Scientist: A tryptophan sits on a helix in this binding site, next to a phenylalanine. The target is a DUF2384 domain-containing protein from an Actinomycetes bacterium, and the binder is a nanobody.

The target sequence: MTYEDNLNGRIESERIDRLAEWLEATIGPRLTAMATATTAIEVGRIAHGKEDPPDELERRLRNLYAVVRLLTQRDRTDTPNEWLMAPNPELQNRTPVEALREGESPAPVWFAASPTF

The starting nanobody: EVQLVESGGGLVQPGGSLRLSCAASGFTLDNYFDAWFRQAPGKEREGVSGILNSNGRTYYADSVKGRFTISSDNAKNTVYLQMNSLRPEDTAVYYCARIPADFTVIGNEDDIGYWGKGTLVTVSS

The predicted pose of the binder on its target:
Amino acid sequence: MTYEDNLNGRIESERIDRLAEWLEATIGPRLTAMATATTAIEVGRIAHGKEDPPDELERRLRNLYAVVRLLTQRDRTDTPNEWLMAPNPELQNRTPVEALREGESPAPVWFAASPTF
Amino acid sequence: EVQLVESGGGLVQPGGSLRLSCAASGFTLDNYFDAWFRQAPGKEREGVSGILNSNGRTYYADSVKGRFTISSDNAKNTVYLQMNSLRPEDTAVYYCARIPADFTVIGNEDDIGYWGKGTLVTVSS
């Protein structure tokens, strides 16, 4: 059984323009741009289908999308924006935006977005 | 076939210890984050601990810091969770997950990474 066979149930990736549109609507263009090391103008052009992102920006947008989707799917007392901009002890007191912007793997940030008791 | 198989769960008294193991097979990922999650009845699944394979950095939920230790044995492709000073509130099904260090191939965050079937830990008198 190959790696690809075992992933047969994998969901197709969202189109990048729909993903960017959702991020703008959910956390706004400015925070989206900060977390992905780009500009709000570029995010807007991608969201409206006016340009395709470079590979690195697409990677960063998809990483951010995974984190924000987790934040919106849970019963929380904070908003995604509040969480993303607050220093986080699990991230060495950096904000999640800072961690994502600096290109560290999104996996620890996604893990920190999970609830704890 | 890609698999994560947890073992080491069981019944233990408060103050006791258990060591969980997660054996990974069939993976071709170069960079990944191995993590333990847990879910108690009626509660959301929550993160417990994780380790990033590229640099060995470890991460812990505040509720387990100082009591739990995550480690890995790369030769055996196995990650461990040493659980000490166990409390009744640690009772849960514990899941091992291997999460790609980059999410570009995963479309649904509920499906991010690969997950084991879980192992039950019960802490009770």

How do they meet?

Colleague: That tryptophan is target Trp110, and the binder's Phe37, Ile99, Phe103 and Ile112 lie against it. Its neighbour Phe111 meets the binder's Phe33, Ala35, Phe37 and Tyr59. Numbering runs sequentially along each chain, with no antibody scheme. Every structure and binding effect here is computed, and none is measured.

Scientist: What happens with L52E and F103Y together?

Colleague: Leu52 in CDR2 only grazes target Ser105. Phe103 in CDR3 nestles among target Asn63, Ala66, Pro106, Ala107 and Trp110, its backbone hydrogen bonded to Asn63. This mutant is a much poorer predicted binder. The nanobody shifts, and although Glu52 reaches target Pro108, Tyr103 merely brushes Pro106. The largely nonpolar pocket may not accept a hydroxyl, but either replacement could be responsible.

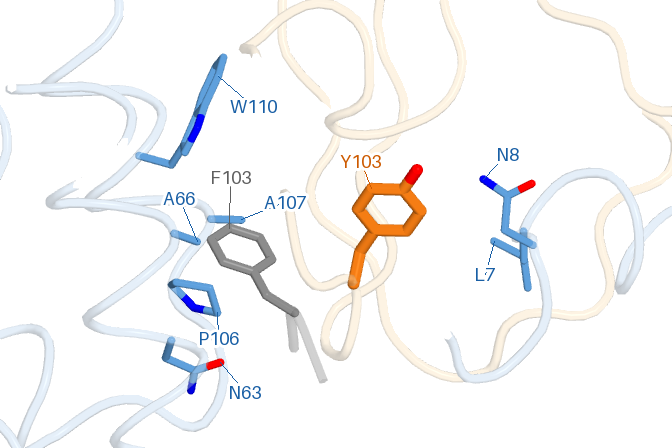
F103Y, with the old side chain gray, the new one orange and target residues, including Asn63, Pro106 and Trp110, blue. Throughout, dashed lines are the polar contacts of just the one model drawn; some don't hold up in repeat predictions, and the text doesn't count them.

Scientist: And F33Y?

Colleague: Phe33 in CDR1 rests on target Ala107, Pro108 and Phe111. The replacement is predicted to be damaging. Tyrosine keeps those partners, but the binder repositions and its framework Glu46 leaves target Phe117. Making room for the hydroxyl may disturb the wider fit.

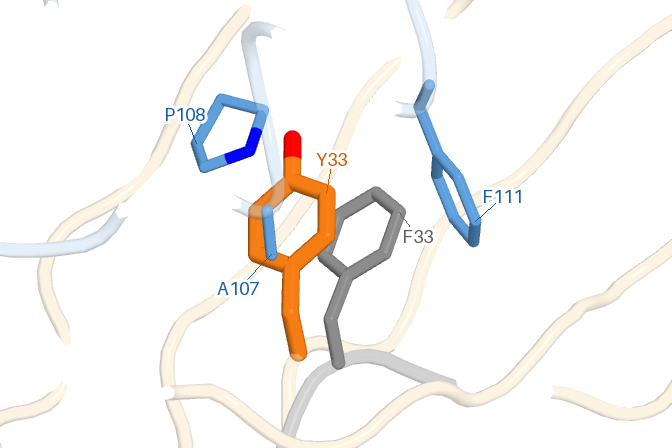
F33Y beside target Ala107, Pro108 and Phe111.

Scientist: What about F33P with V105L?

Colleague: That changes the same ring along with CDR3's Val105, which has no stable target contact. The pair is predicted to be severely damaging. No reliable bound arrangement emerges, so there are no new contacts to read. Proline removes the aromatic surface and could distort CDR1, though its effect is not isolated.

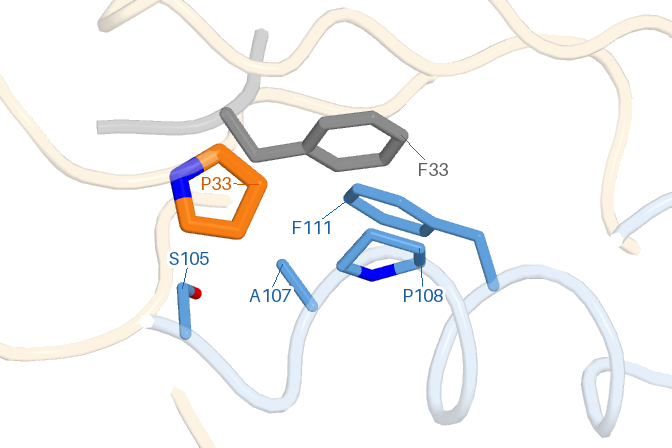
F33P with target Ser105, Ala107, Pro108 and Phe111.

Scientist: How does R57D fare?

Colleague: Arg57 in CDR2 lightly touches target Glu104. The mutant is a better predicted binder and becomes the working design, on which further replacements are made. Asp57 has no lasting target partner. The contacts do not explain the gain, and charge alone would suggest keeping arginine near a glutamate.

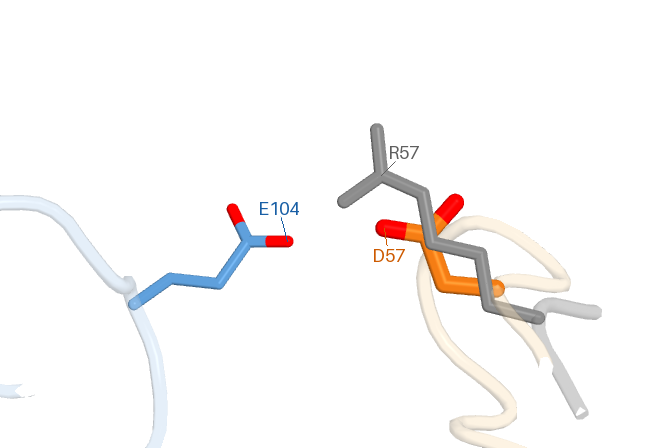
R57D near target Glu104.

Scientist: With Asp57 in place, what does F33L do?

Colleague: Phe33 still covers target Ala107, Pro108 and Phe111, and leucine there makes a far poorer predicted binder. The complex has no dependable pose. Since leucine is also nonpolar, this patch probably needs the breadth and flatness of a ring.

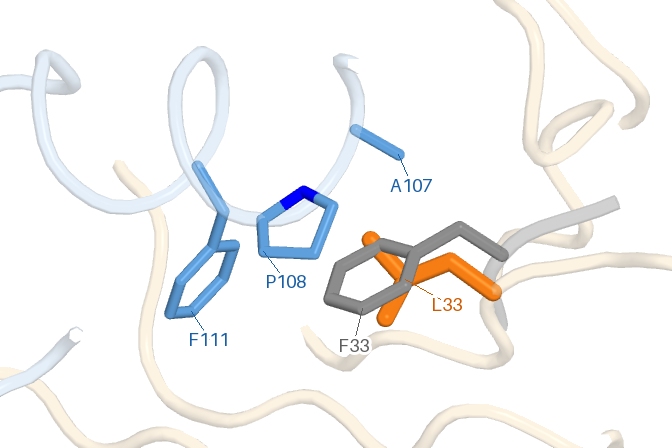
F33L facing target Ala107, Pro108 and Phe111.

Scientist: And L52N?

Colleague: In the working design, Leu52 leans on target Ser105. This replacement is predicted to be damaging. Asn52 holds no steady contact, and binder Glu46 comes away from target Phe117. Leucine likely supplies packing that the more polar asparagine does not.

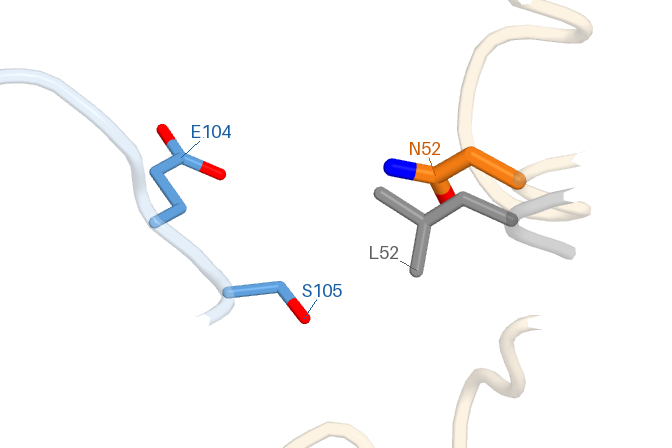
L52N beside target Glu104 and Ser105.

Scientist: What comes of D102N?

Colleague: Asp102 in CDR3 lies against target Arg59 and hydrogen bonds to Asn63. The amide gives a poorer predicted binder. Asn102 stays against Arg59, but the hydrogen bond goes and the pose moves. A carboxylate plausibly suits this spot because it accepts hydrogen bonds while complementing the nearby positive charge.

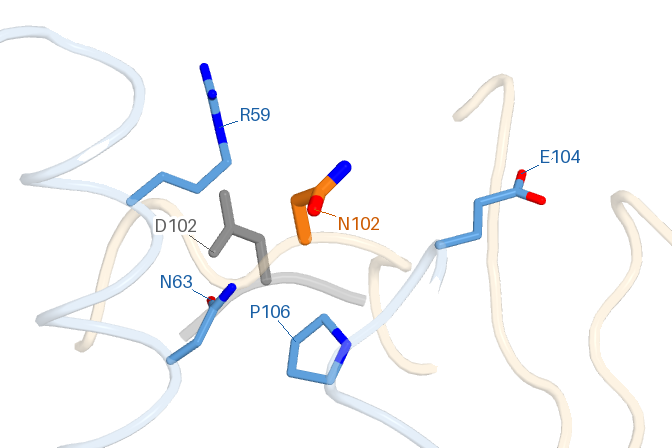
D102N with target Arg59, Asn63, Glu104 and Pro106.

Scientist: What does F33Y do now that Asp57 is present?

Colleague: The original ring sits on target Ala107, Pro108 and Phe111, and adding the hydroxyl is again predicted to be damaging. Tyr33 retains those neighbours, but the binder shifts, gaining framework contacts with target Thr116 and Phe117 while its Phe37 loses target Trp110. Both backgrounds suggest that an unsubstituted ring fits better.

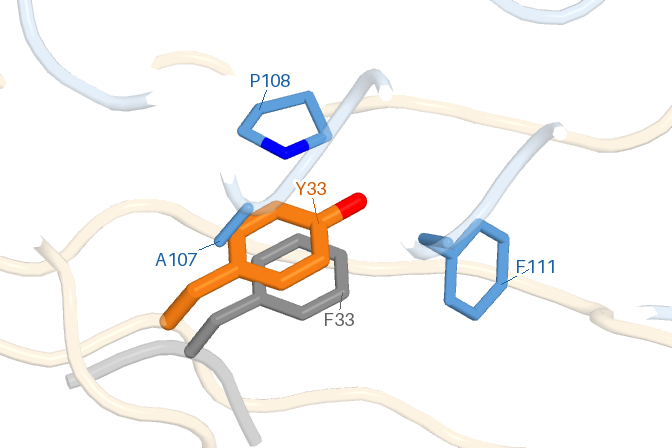
F33Y in the Asp57 background, with target Ala107, Pro108 and Phe111.

Scientist: How about G50L with P100E?

Colleague: Gly50 in CDR2 just reaches target Phe111, and Pro100 in CDR3 skims target Ala107. Together the replacements are predicted to be highly damaging. In an altered pose, Leu50 presses on Phe111 while binder Phe33 and Ala35 lose it, and Glu100 finds no stable partner. Leucine may crowd out its neighbours, although losing proline could also loosen CDR3.

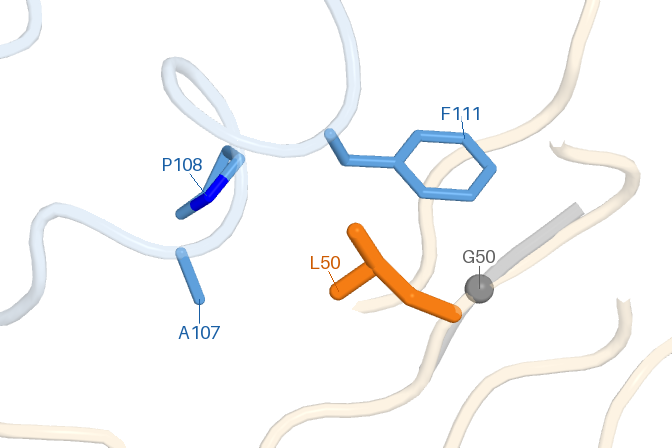
G50L next to target Ala107, Pro108 and Phe111.

Scientist: And I99M with F103K?

Colleague: Ile99 in CDR3 touches target Trp110, while Phe103 fills the pocket beside it. This is a poorer predicted binder. The pose changes, leaving Met99 only grazing target Phe111 and Lys103 only grazing target Asn63. A flexible, charged lysine is probably a weak substitute for the ring, but methionine may share the blame.

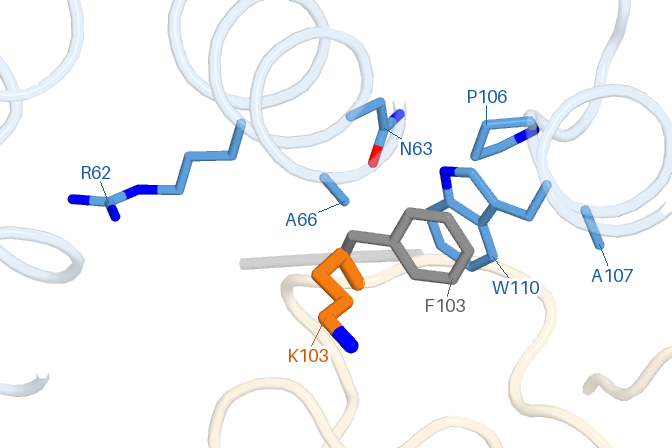
F103K with target Arg62, Asn63, Ala66 and Trp110.

Scientist: What happens with E109I and I112L?

Colleague: Both are in CDR3. Glu109 pairs with target Arg69 in the starting design but has no steady partner in the working design, and Ile112 rests on target Trp110. The pair is predicted to be tolerated, with essentially no change, and is not carried forward. Ile109 meets target Tyr65, Ala66 and Arg69, Leu112 keeps Trp110, and binder Trp115 joins it there. The added contacts bring no net gain, perhaps because the replacements offset each other.

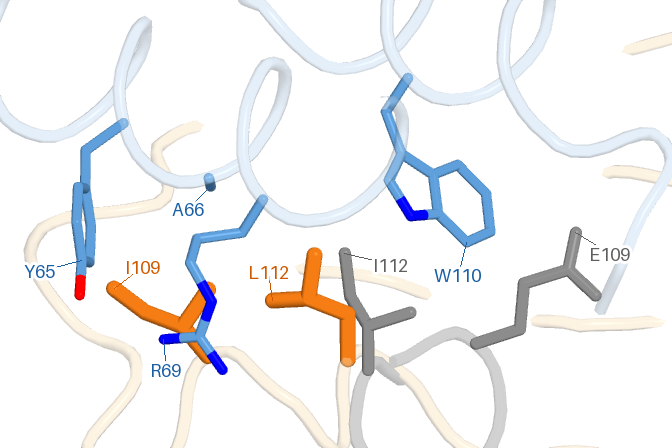
E109I and I112L with target Tyr65, Ala66, Arg69 and Trp110, the old binder laid onto the new pose.

Scientist: What about G50E?

Colleague: Gly50 has only its glancing contact with target Phe111. Glutamate there is predicted to be very damaging. No trustworthy pose results. Taken with the Leu50 mutant, this suggests there is little room for a side chain, and burying a charge could add to the cost.

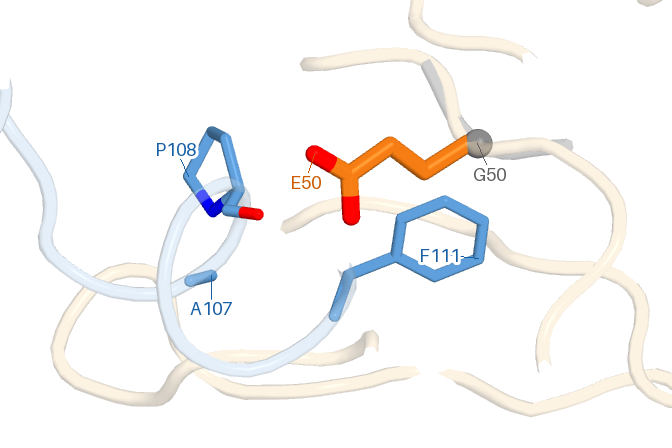
G50E laid onto the earlier design's pose, with target Ala107, Pro108 and Phe111.

Scientist: And E109Y?

Colleague: Glu109 still lacks a regular target partner. The replacement is predicted to be advantageous, and it joins R57D in the working design. Tyr109 lies against target Glu14, Tyr65 and Ala66. Its broad ring probably covers helical surface that glutamate leaves unused, outweighing losses elsewhere, such as binder Phe37's contact with target Trp110.

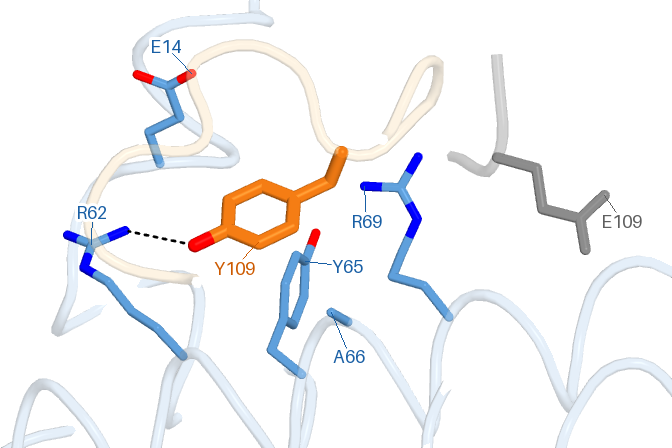
E109Y with target Glu14, Tyr65 and Ala66, the old binder laid onto the new pose.

Scientist: From there, what does I112K do?

Colleague: Ile112 sits against target Trp110, and the lysine mutant is a far poorer predicted binder. Lys112 makes no lasting contact, the binder moves, and Tyr109 loses its packing. A salt bridge between binder Asp102 and target Arg59 does not compensate. Nonpolar contact with the tryptophan seems to help hold CDR3 in place.

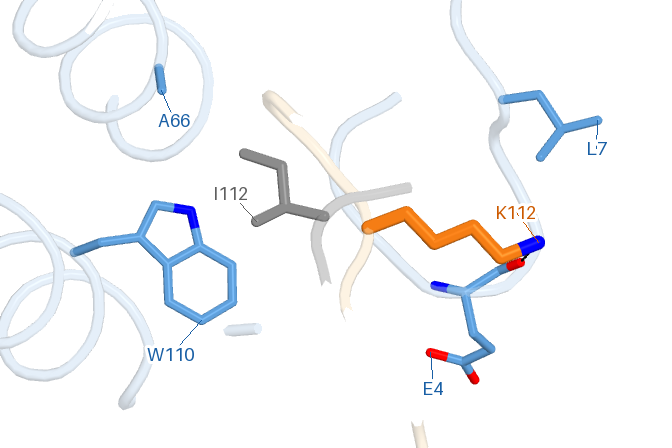
I112K with target Glu4, Leu7, Ala66 and Trp110.

Scientist: How do I99V and I106S fare together?

Colleague: Ile99 now touches target Ala107 and Trp110, whereas Ile106, also in CDR3, has no consistent contact. This mutant is a better predicted binder, so both replacements enter the working design. Val99 keeps Trp110, Ser106 remains unengaged, and binder Phe37 gains target Trp110 and Pro115, though some other contacts lapse. The smaller valine may let the framework settle closer, and serine may suit an exposed position, but their contributions cannot be separated.

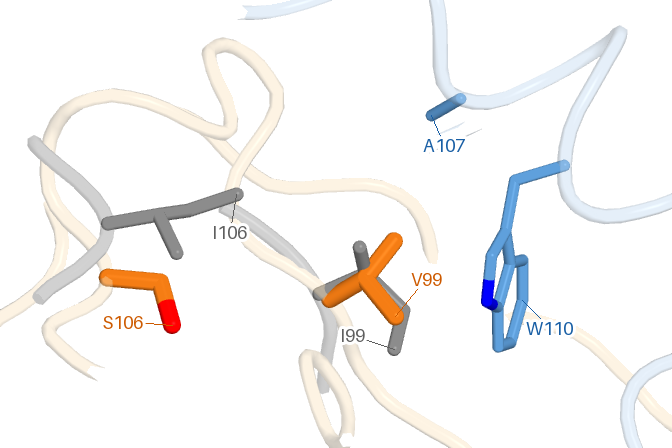
I99V and I106S with target Ala107 and Trp110.

Scientist: And V99L with I112A?

Colleague: Val99 and Ile112 both lean on target Trp110. The combination is predicted to be strongly damaging. Leu99 still reaches the tryptophan, but Ala112 does not, and in the shifted pose binder Phe37 loses target Pro115. Alanine is probably too short, and leucine's extra bulk may also matter.

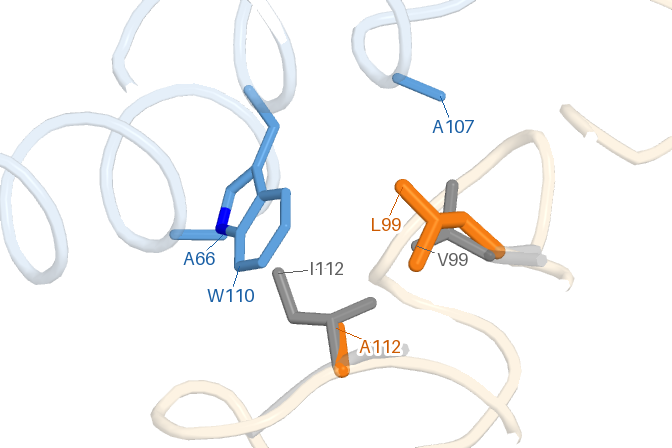
V99L and I112A with target Ala66, Ala107 and Trp110.

Scientist: What about F103W with Y109W?

Colleague: Phe103 occupies its pocket of target Ala66, Pro106, Ala107 and Trp110, and Tyr109 now covers target Arg62, Tyr65 and Ala66. The result is a much poorer predicted binder. Trp103 keeps the pocket contacts, but Trp109 retains only Ala66. As the pose changes, binder Asp102 trades its hydrogen bond to target Asn63 for a salt bridge to Arg59, and binder Asp110 loses its salt bridge to target Arg69. Either larger ring could be pushing the loop out of position.

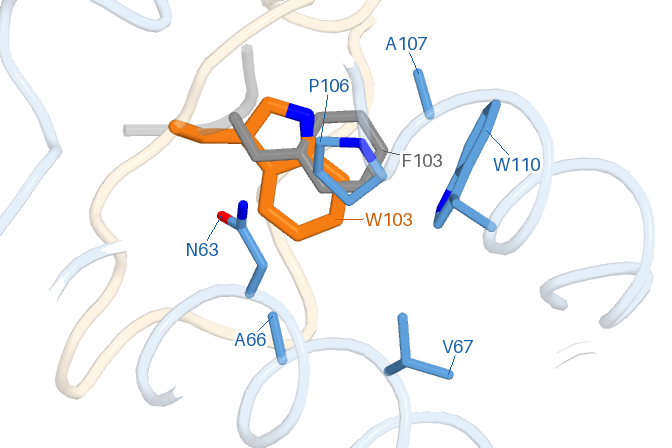
F103W among target Asn63, Ala66, Val67, Pro106, Ala107 and Trp110.

Scientist: Which design comes out best overall?

Colleague: The one carrying R57D, I99V, I106S and E109Y. It is a far better predicted binder than the starting nanobody, and its interface is modelled with confidence.

Its sequence: EVQLVESGGGLVQPGGSLRLSCAASGFTLDNYFDAWFRQAPGKEREGVSGILNSNGDTYYADSVKGRFTISSDNAKNTVYLQMNSLRPEDTAVYYCARVPADFTVSGNYDDIGYWGKGTLVTVSS

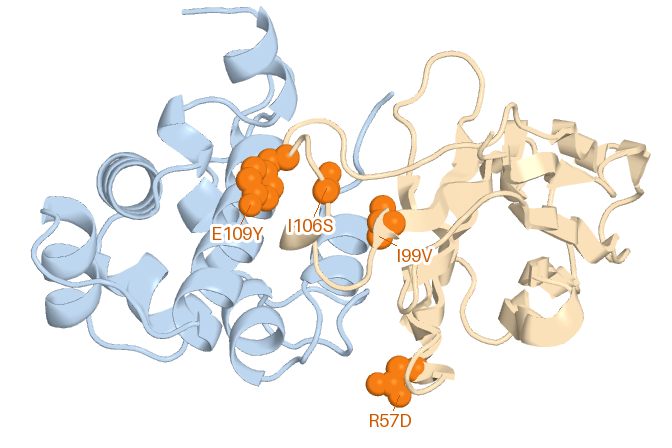
The whole final complex, with the target pale blue, the binder pale orange and the side chains that differ from the start as orange spheres.

Scientist: So what does this target want from a binder?

Colleague: The predictions favor closely fitted nonpolar side chains around target Trp110 and Phe111. On the binder, that means phenylalanine at 33, glycine at 50 to leave room, and a branched aliphatic residue such as isoleucine at 112. Phenylalanine also appears to suit 103 and valine 99, although the evidence there comes only from paired replacements.

Around that core, they favor binder Leu52 against target Ser105, binder Asp102 by target Arg59 and Asn63, and binder Tyr109 across target Tyr65 and Ala66. Aspartate is preferred to arginine at 57 for no evident structural reason, and Ser106 comes along with Val99 without separate evidence of its own.

They argue against losing the ring or adding a hydroxyl at 33, filling the space at 50, making 52 polar, neutralizing 102, putting lysine at 112, or enlarging the rings at 103 and 109 together.